The target is a peptidase M60 domain-containing protein from Clupeocephala.

Target sequence: MWVALETYMQLQEQFGWDAFKKVFAAYHTMQNVPNDNKGKMNLYAETFSLAVNRNLAPFFKAWGWPIEPATEEKLSNMSVWSDHPMAQYD

Starting minibinder sequence: MKGVKELRILITPVDPNDLDVYKLTFYYFDKNGNLLEEIVKIKKIEEITDVFKSVRALPDDIFVFFEN

Predicted complex (target, then binder):
């Protein structure tokens, strides 16, 4: 099922390609990026959230991403994206 | 593609100074983790979602990784 790809299409629709460019730019300055799926997904969620200055953890969690408490704490000072496309399925 | 269980898509800038052009590497794996096929595409950033839409072979797991 390609449902996981919809996660990225919803981000693109809401935040545009400029957000994705900011994420790529941020990745180029990083060292010691995770090699495991969960670590990669947590880093991406954090990095995208910082790029758009919005707490996207609820959006990623709604898509089934394994967002860890440490990541949620890092994002906790930004406004939550509470009306994201997946919120209707709570 | 028969026997595909997982698709990994790695997306990296072709040139770190040009954030408009990306290399997409598609890794297709079977249920045992064996690499069945590797496909490389070069795309502009605005073409990436169109590429996602074209992935209609329905593996159970699709991972997209953005790398430096």
């Amino acid at each position: 099922m390609w449902v996981a790809l919809e996660t990225y299409m919803q981000l693109q629709e809401q935040f545009g390609w400029d957000a994705f460019k900011k994420v790529f730019a941020a990745y180029h300055t990083m060292q010691n990026v995770p090699n495991d799926n969960k670590g990669k997904m947590n880093l991406y969620a954090e990095t995208f959230s910082l790029a758009v200055n919005r707490n996207l953890a609820p959006f990623f969690k709604a898509w089934g991403w394994p967002i860890e408490p440490a990541t949620e704490e890092k994002l906790s000072n930004m406004s939550v994206w509470s009306d994201h496309p997946m919120a209707q399925y709570d | 593609m028969k026997g595909v269980k997982e698709l990994r898509i790695l997306i990296t800038p072709v040139d770190p100074n040009d954030l408009d052009v990306y290399k997409l590497t598609f890794y297709y794996f079977d249920k045992n983790g064996n690499l069945l096929e590797e496909i490389v595409k070069i795309k502009k950033i605005e073409e990436i979602t169109d590429v996602f839409k074209s992935v209609r072979a329905l593996p159970d797991d699709i991972f997209v990784f953005f790398e430096n």

Nothing here is measured in a lab: the structures and the effects of swaps are all computed.

Step 1 makes L19F, F52T and V64L, and by the model's reckoning the variant binds far more weakly than the starting design, our baseline. Originally, binder Leu19 touches target Lys21, while binder Phe52 and Val64 both meet target Tyr8. The variant cannot be placed reliably, so its contacts are unknown. Trading a large ring for threonine may cost hydrophobic packing.

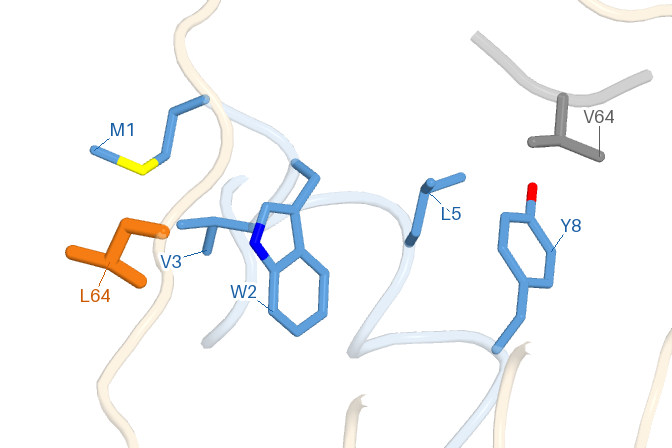
V64L overlaid on the earlier pose, with the old side chain gray, the new one orange, and target residues including Leu5 and Tyr8 blue. Here and below, any dashes link polar atoms that lie close in one sampled model; some don't hold up in repeat predictions, and the text doesn't count them.

Swapped into the baseline in step 2, I11Y, L19W and Y22F are predicted to impair binding severely. Binder Ile11 and Tyr22 start against target Phe24, and binder Leu19 against target Lys21. No dependable complex emerges afterward, perhaps because the added rings crowd this patch.

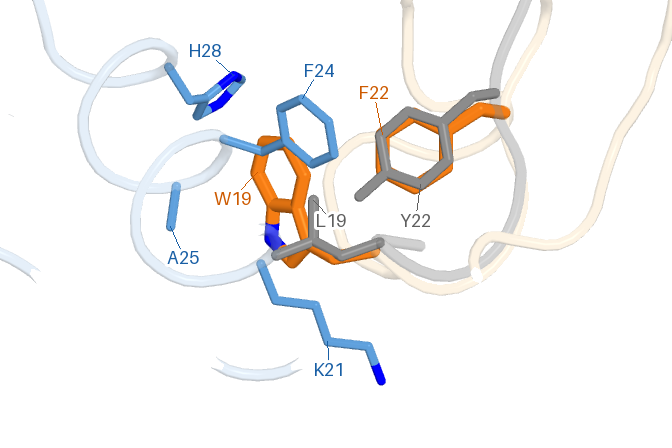
L19W and Y22F beside target Lys21, Phe24, Ala25 and His28.

Step 3 is I45V, and its computed binding outlook is negative. Binder Ile45 spans target Trp17 and Lys21, whereas valine, one carbon shorter, reaches only Trp17. Binder Glu46 now touches that tryptophan too, apparently without making up the loss.

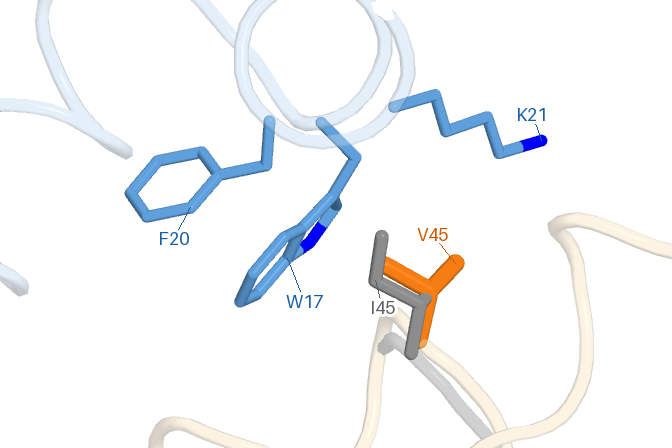
I45V beside target Trp17, Phe20 and Lys21.

According to the prediction for step 4, Y22F, I45N and F52W make the binder far worse at holding the target. The old side chains cover target Phe24, Trp17, Lys21, Leu5 and Tyr8, and the new arrangement is uncertain. Polar asparagine may suit this largely hydrophobic surface poorly, or tryptophan may be too bulky.

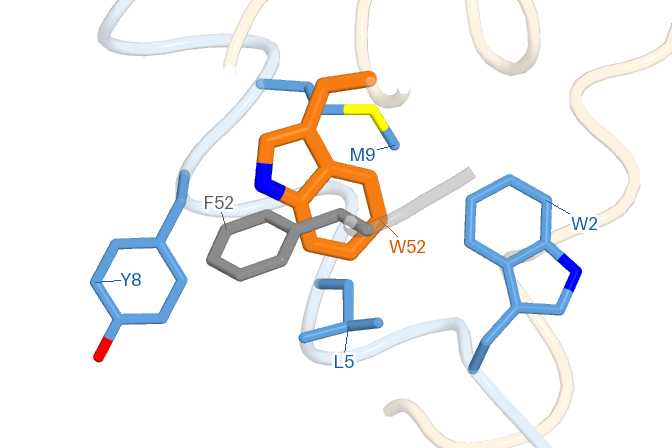
F52W overlaid on the earlier pose, near target Trp2, Leu5, Tyr8 and Met9.

Given P16K and I62V in step 5, the variant is expected to surpass the baseline in binding. Binder residue 16 stays against target His28, but the binder shifts. Its Val62 gives up the isoleucine's contact with target Trp2, keeps target Leu5, and adds a backbone-to-backbone hydrogen bond there. Binder Ile45 and Thr49 gain hydrogen bonds to target Trp17, and binder Arg8 moves from target Asn37 to Trp2. The new bonds may outweigh packing lost elsewhere. Both swaps enter the baseline.

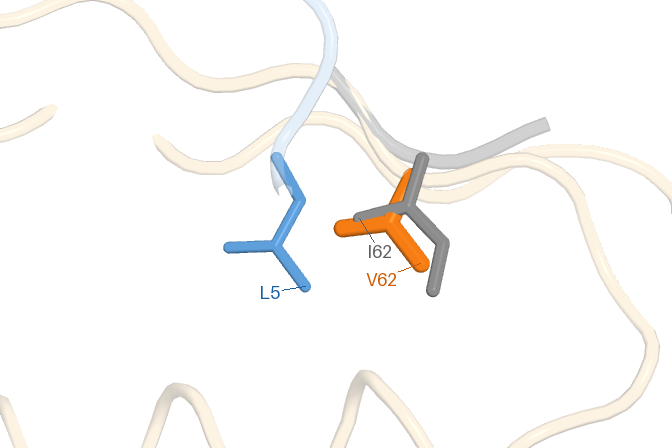
I62V beside target Leu5, with the old binder overlaid on the new pose.

In step 6, one would expect the K53Y variant to bind far more weakly than this new baseline. Binder Lys53 only grazes target Met9, and the tyrosine variant has no trustworthy placement. So light a contact does not explain the loss.

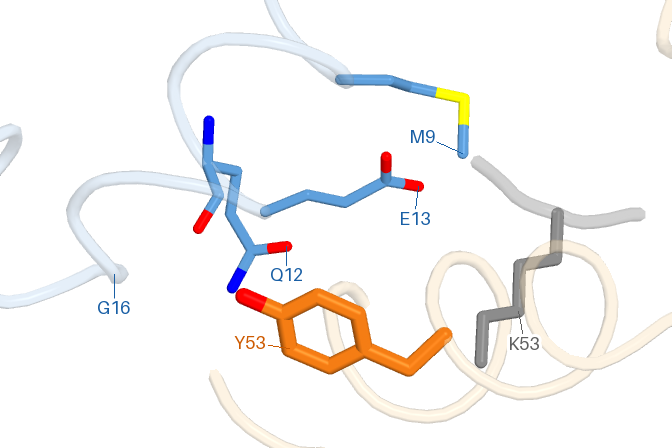
K53Y overlaid on the earlier pose, near target Met9, Gln12 and Glu13.

Step 7 makes F65E, which the model reckons a stronger binder than the baseline. Like the phenylalanine, binder Glu65 lies against target Met1 and Trp2, but it also hydrogen-bonds to the Met1 backbone. A carboxylate can satisfy an exposed backbone donor, which plausibly explains the gain. F65E is carried forward.

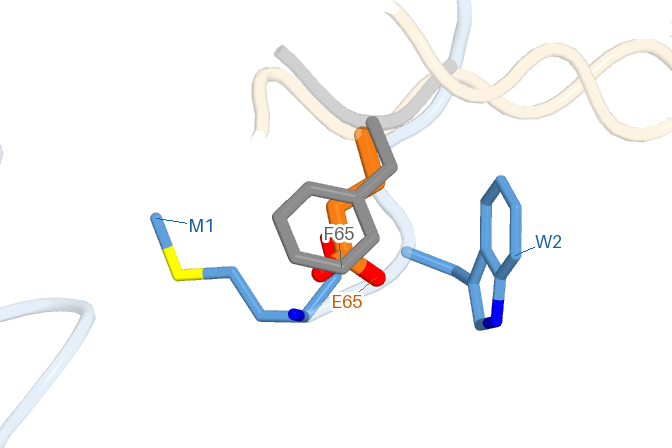
F65E beside target Met1 and Trp2.

Introduced together in step 8, R8K and I39K sharply impair predicted binding. Binder Arg8 rests on target Trp2, while binder Ile39 has no lasting target contact. The variant's position is unresolved. Lysine may lie less well on an aromatic ring than arginine's flat tip does, or a charge at 39 may unsettle the binder's fold.

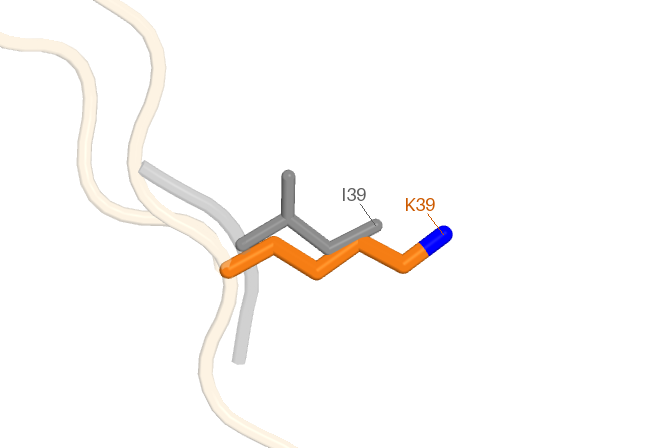
I39K overlaid on the earlier pose, with no target residue close enough to draw.

For step 9, with K2E, E37D and N68L, the modelled binding outlook is strongly negative. Binder positions 2 and 37 stay off the interface. Binder Asn68 touches target Phe24 and Tyr27, but Leu68 goes to target Tyr8 and Phe20 instead. Meanwhile binder Leu19 leaves target Phe24, binder Ile45 loses its hydrogen bond to target Trp17, and binder Arg56 loses a salt bridge to target Glu13.

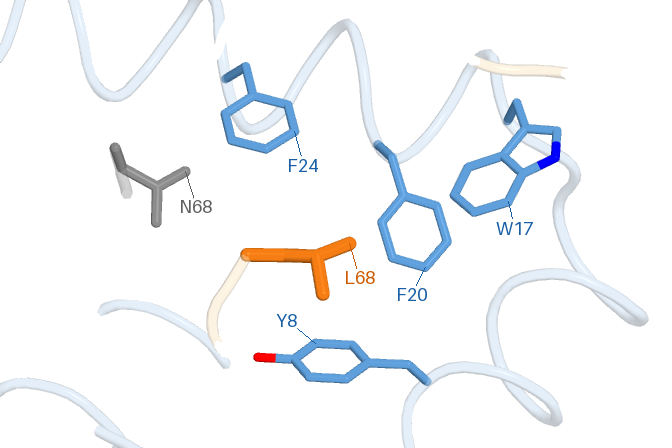
N68L near target Tyr8, Trp17, Phe20 and Phe24, with the old binder overlaid on the new pose.

In step 10, K16L, F52M and E65K leave the binder, by prediction, much worse at holding the target. Binder Leu16 keeps target His28, and binder Met52 keeps the phenylalanine's partners while adding target Tyr8. However, binder Lys65 lacks the hydrogen bond to target Met1, and binder Ile45 and Val62 lose their backbone bonds to the target. New bonds from binder Phe66 and Glu67 seem not to compensate.

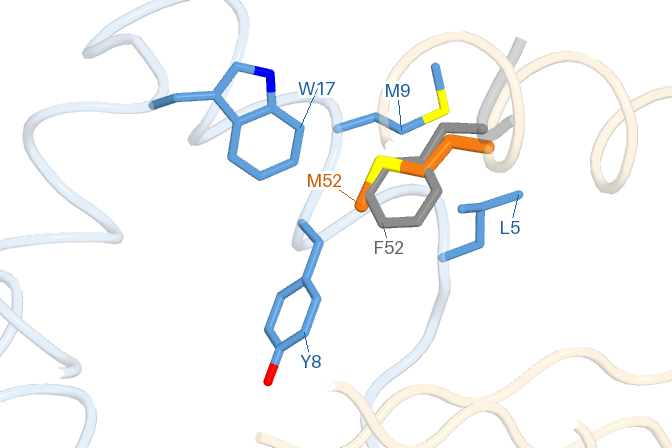
F52M among target Leu5, Tyr8, Met9 and Trp17.

Given P13V and I48L in step 11, binding is expected to fall short of the baseline. Binder residue 13 still meets target Phe24, and binder residue 48 still meets target Trp17. Yet those same rings lose contact with binder Leu19 and Phe66, respectively, suggesting that a change of shape can disturb neighboring packing.

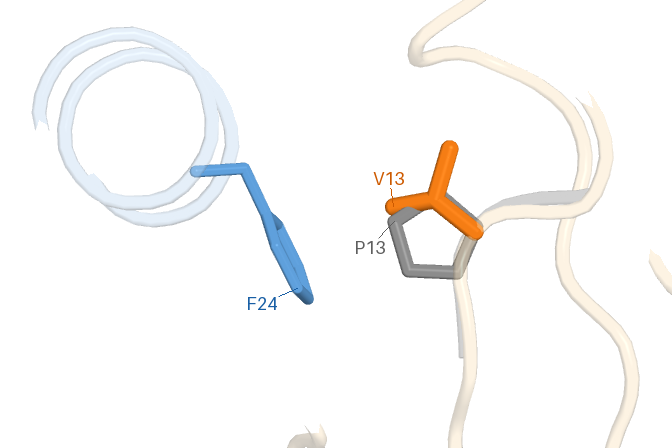
P13V beside target Phe24.

Step 12 takes N68L alone, and one would expect far weaker binding than the baseline's. The leucine again trades target Phe24 and Tyr27 for Tyr8 and Phe20. Despite gains around target Trp2, Val3 and Leu5, binder Leu19, Ile45 and Arg56 lose the same contacts as in step 9. This swap could therefore account for that earlier result, perhaps by drawing the binder out of position.

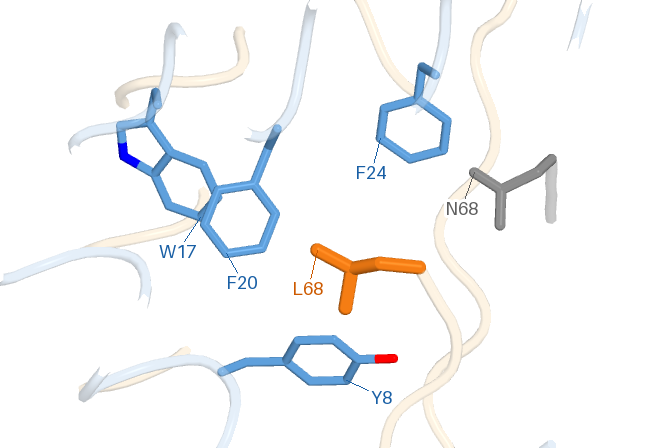
N68L near target Tyr8, Trp17, Phe20 and Phe24, with the old binder superimposed on the new pose.

Step 13 combines L19D, V64M and E67I, giving a far weaker binder by the model's reckoning. In the baseline, binder Leu19 covers target Lys21, Phe24 and Ala25, and binder Glu67 skims Phe24. Binder Val64 pairs its backbone with target Val3 and nestles against target Leu5 and Tyr8. The variant settles into no credible complex. Aspartate on a mostly nonpolar patch is one possible cause.

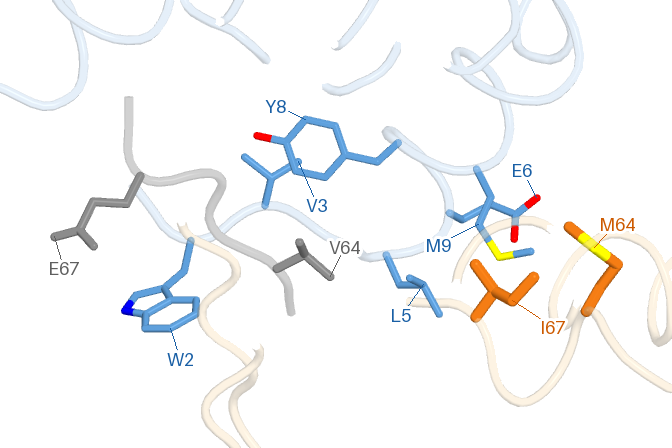
V64M and E67I overlaid on the earlier pose, near target Trp2, Val3, Leu5 and Tyr8.

Swapped into the baseline in step 14, Y27V is predicted to impair binding. The binder's own Tyr27 brushes target Trp2, while valine makes no steady contact with the target. The ring may also support the binder's sheet, since this faint contact explains little.

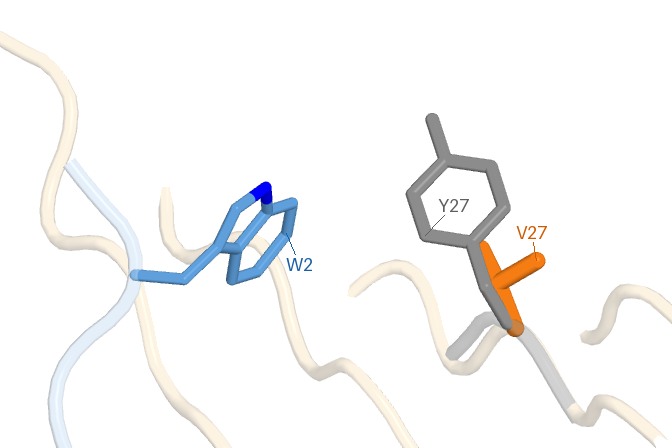
Binder swap Y27V near target Trp2.

Step 15 brings S54E, D61R and N68L, with a positive predicted binding outlook. Binder positions 54 and 61 have no persistent target contact before or after. This time binder Leu68 keeps the asparagine's partners, target Phe24 and Tyr27, and adds target Tyr44, an aromatic setting suited to leucine. Comparison with step 12 suggests that one or both companion swaps influence where it lands, though the contacts do not show how. All three join the baseline.

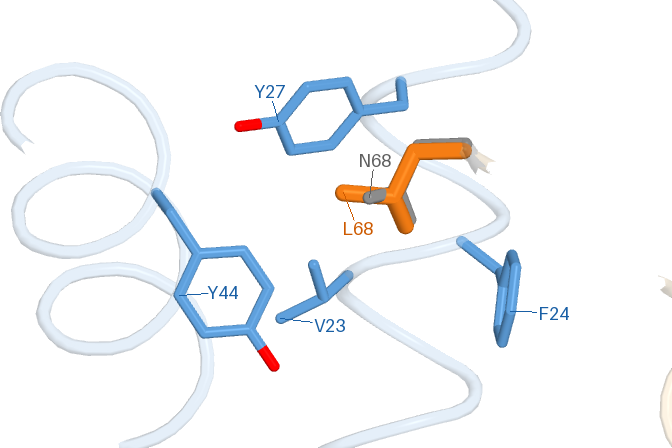
N68L among target Val23, Phe24, Tyr27 and Tyr44.

According to the prediction for step 16, V55K, E65I and F66Y make the binder far worse at holding the target. Binder residue 55 only skims target Leu5 either way. Binder Ile65 keeps its packing but loses the hydrogen bond to target Met1. Binder Tyr66 retains target Tyr8, Phe20 and Phe24 but loses Trp17, so its hydroxyl may fit this aromatic cluster poorly. No single swap can be blamed.

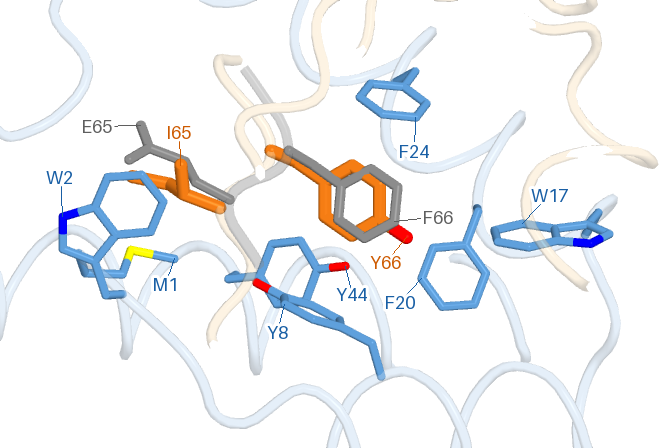
F66Y and E65I near target Met1, Trp2, Tyr8, Trp17, Phe20 and Phe24.

Given D15Y and V62I in step 17, the variant is expected to roughly equal the baseline in binding, and neither swap is kept. Binder position 15 remains off the interface. Binder Ile62 preserves the valine's packing and backbone bond with target Leu5, although binder Phe63 loses target Ala4. That bond thus appears not to require valine.

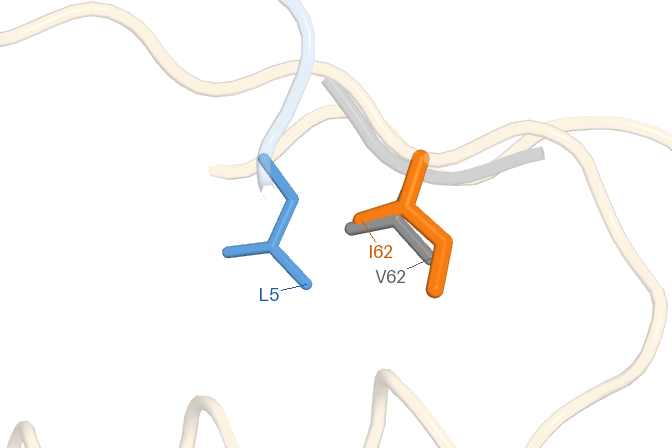
V62I beside target Leu5.

The best design overall comes from step 15. It carries P16K, S54E, D61R, I62V, F65E and N68L, and is predicted to bind far better than the start, with a confidently modelled interface.

Final sequence: MKGVKELRILITPVDKNDLDVYKLTFYYFDKNGNLLEEIVKIKKIEEITDVFKEVRALPDRVFVEFEL

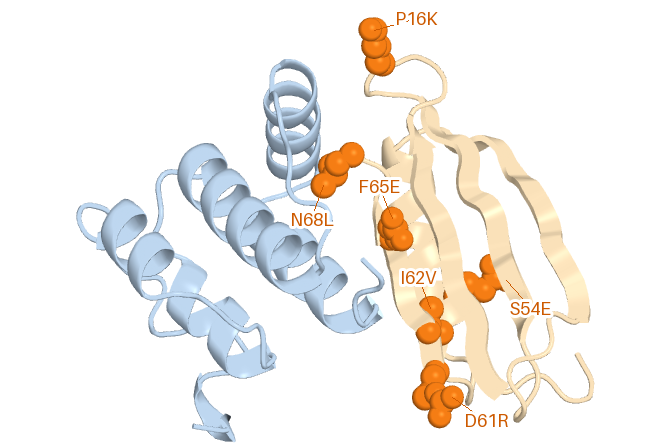
The final complex, with the target pale blue, the binder pale orange, and side chains that differ from the start as orange spheres.

The predictions favor a binder that pairs a strand with the target's first few residues and covers the hydrophobic faces of its helices. Along that strand, binder positions 62 and 64 bond to the backbones of target Leu5 and Val3. Valine or isoleucine appears to serve at 62, valine is retained at 64, and glutamate is favored at 65, where it bonds to target Met1.

Against the helices, the favored design keeps binder Phe66 in the aromatic cluster, binder Ile45, Ile48 and Phe52 around target Trp17, and binder Pro13, Leu19 and Tyr22 around target Phe24. Of these, only Ile45 is tested alone, so the other preferences are less certain. Binder Asp20 and Arg56 add salt bridges to target Lys21 and Glu6.

On the binder, the predictions argue against valine at 45 or 27, tyrosine at 53 and, more tentatively, polar replacements in the hydrophobic patches. Leucine at 68 is favored only in the company of S54E and D61R, where it rests against target Phe24, Tyr27 and Tyr44.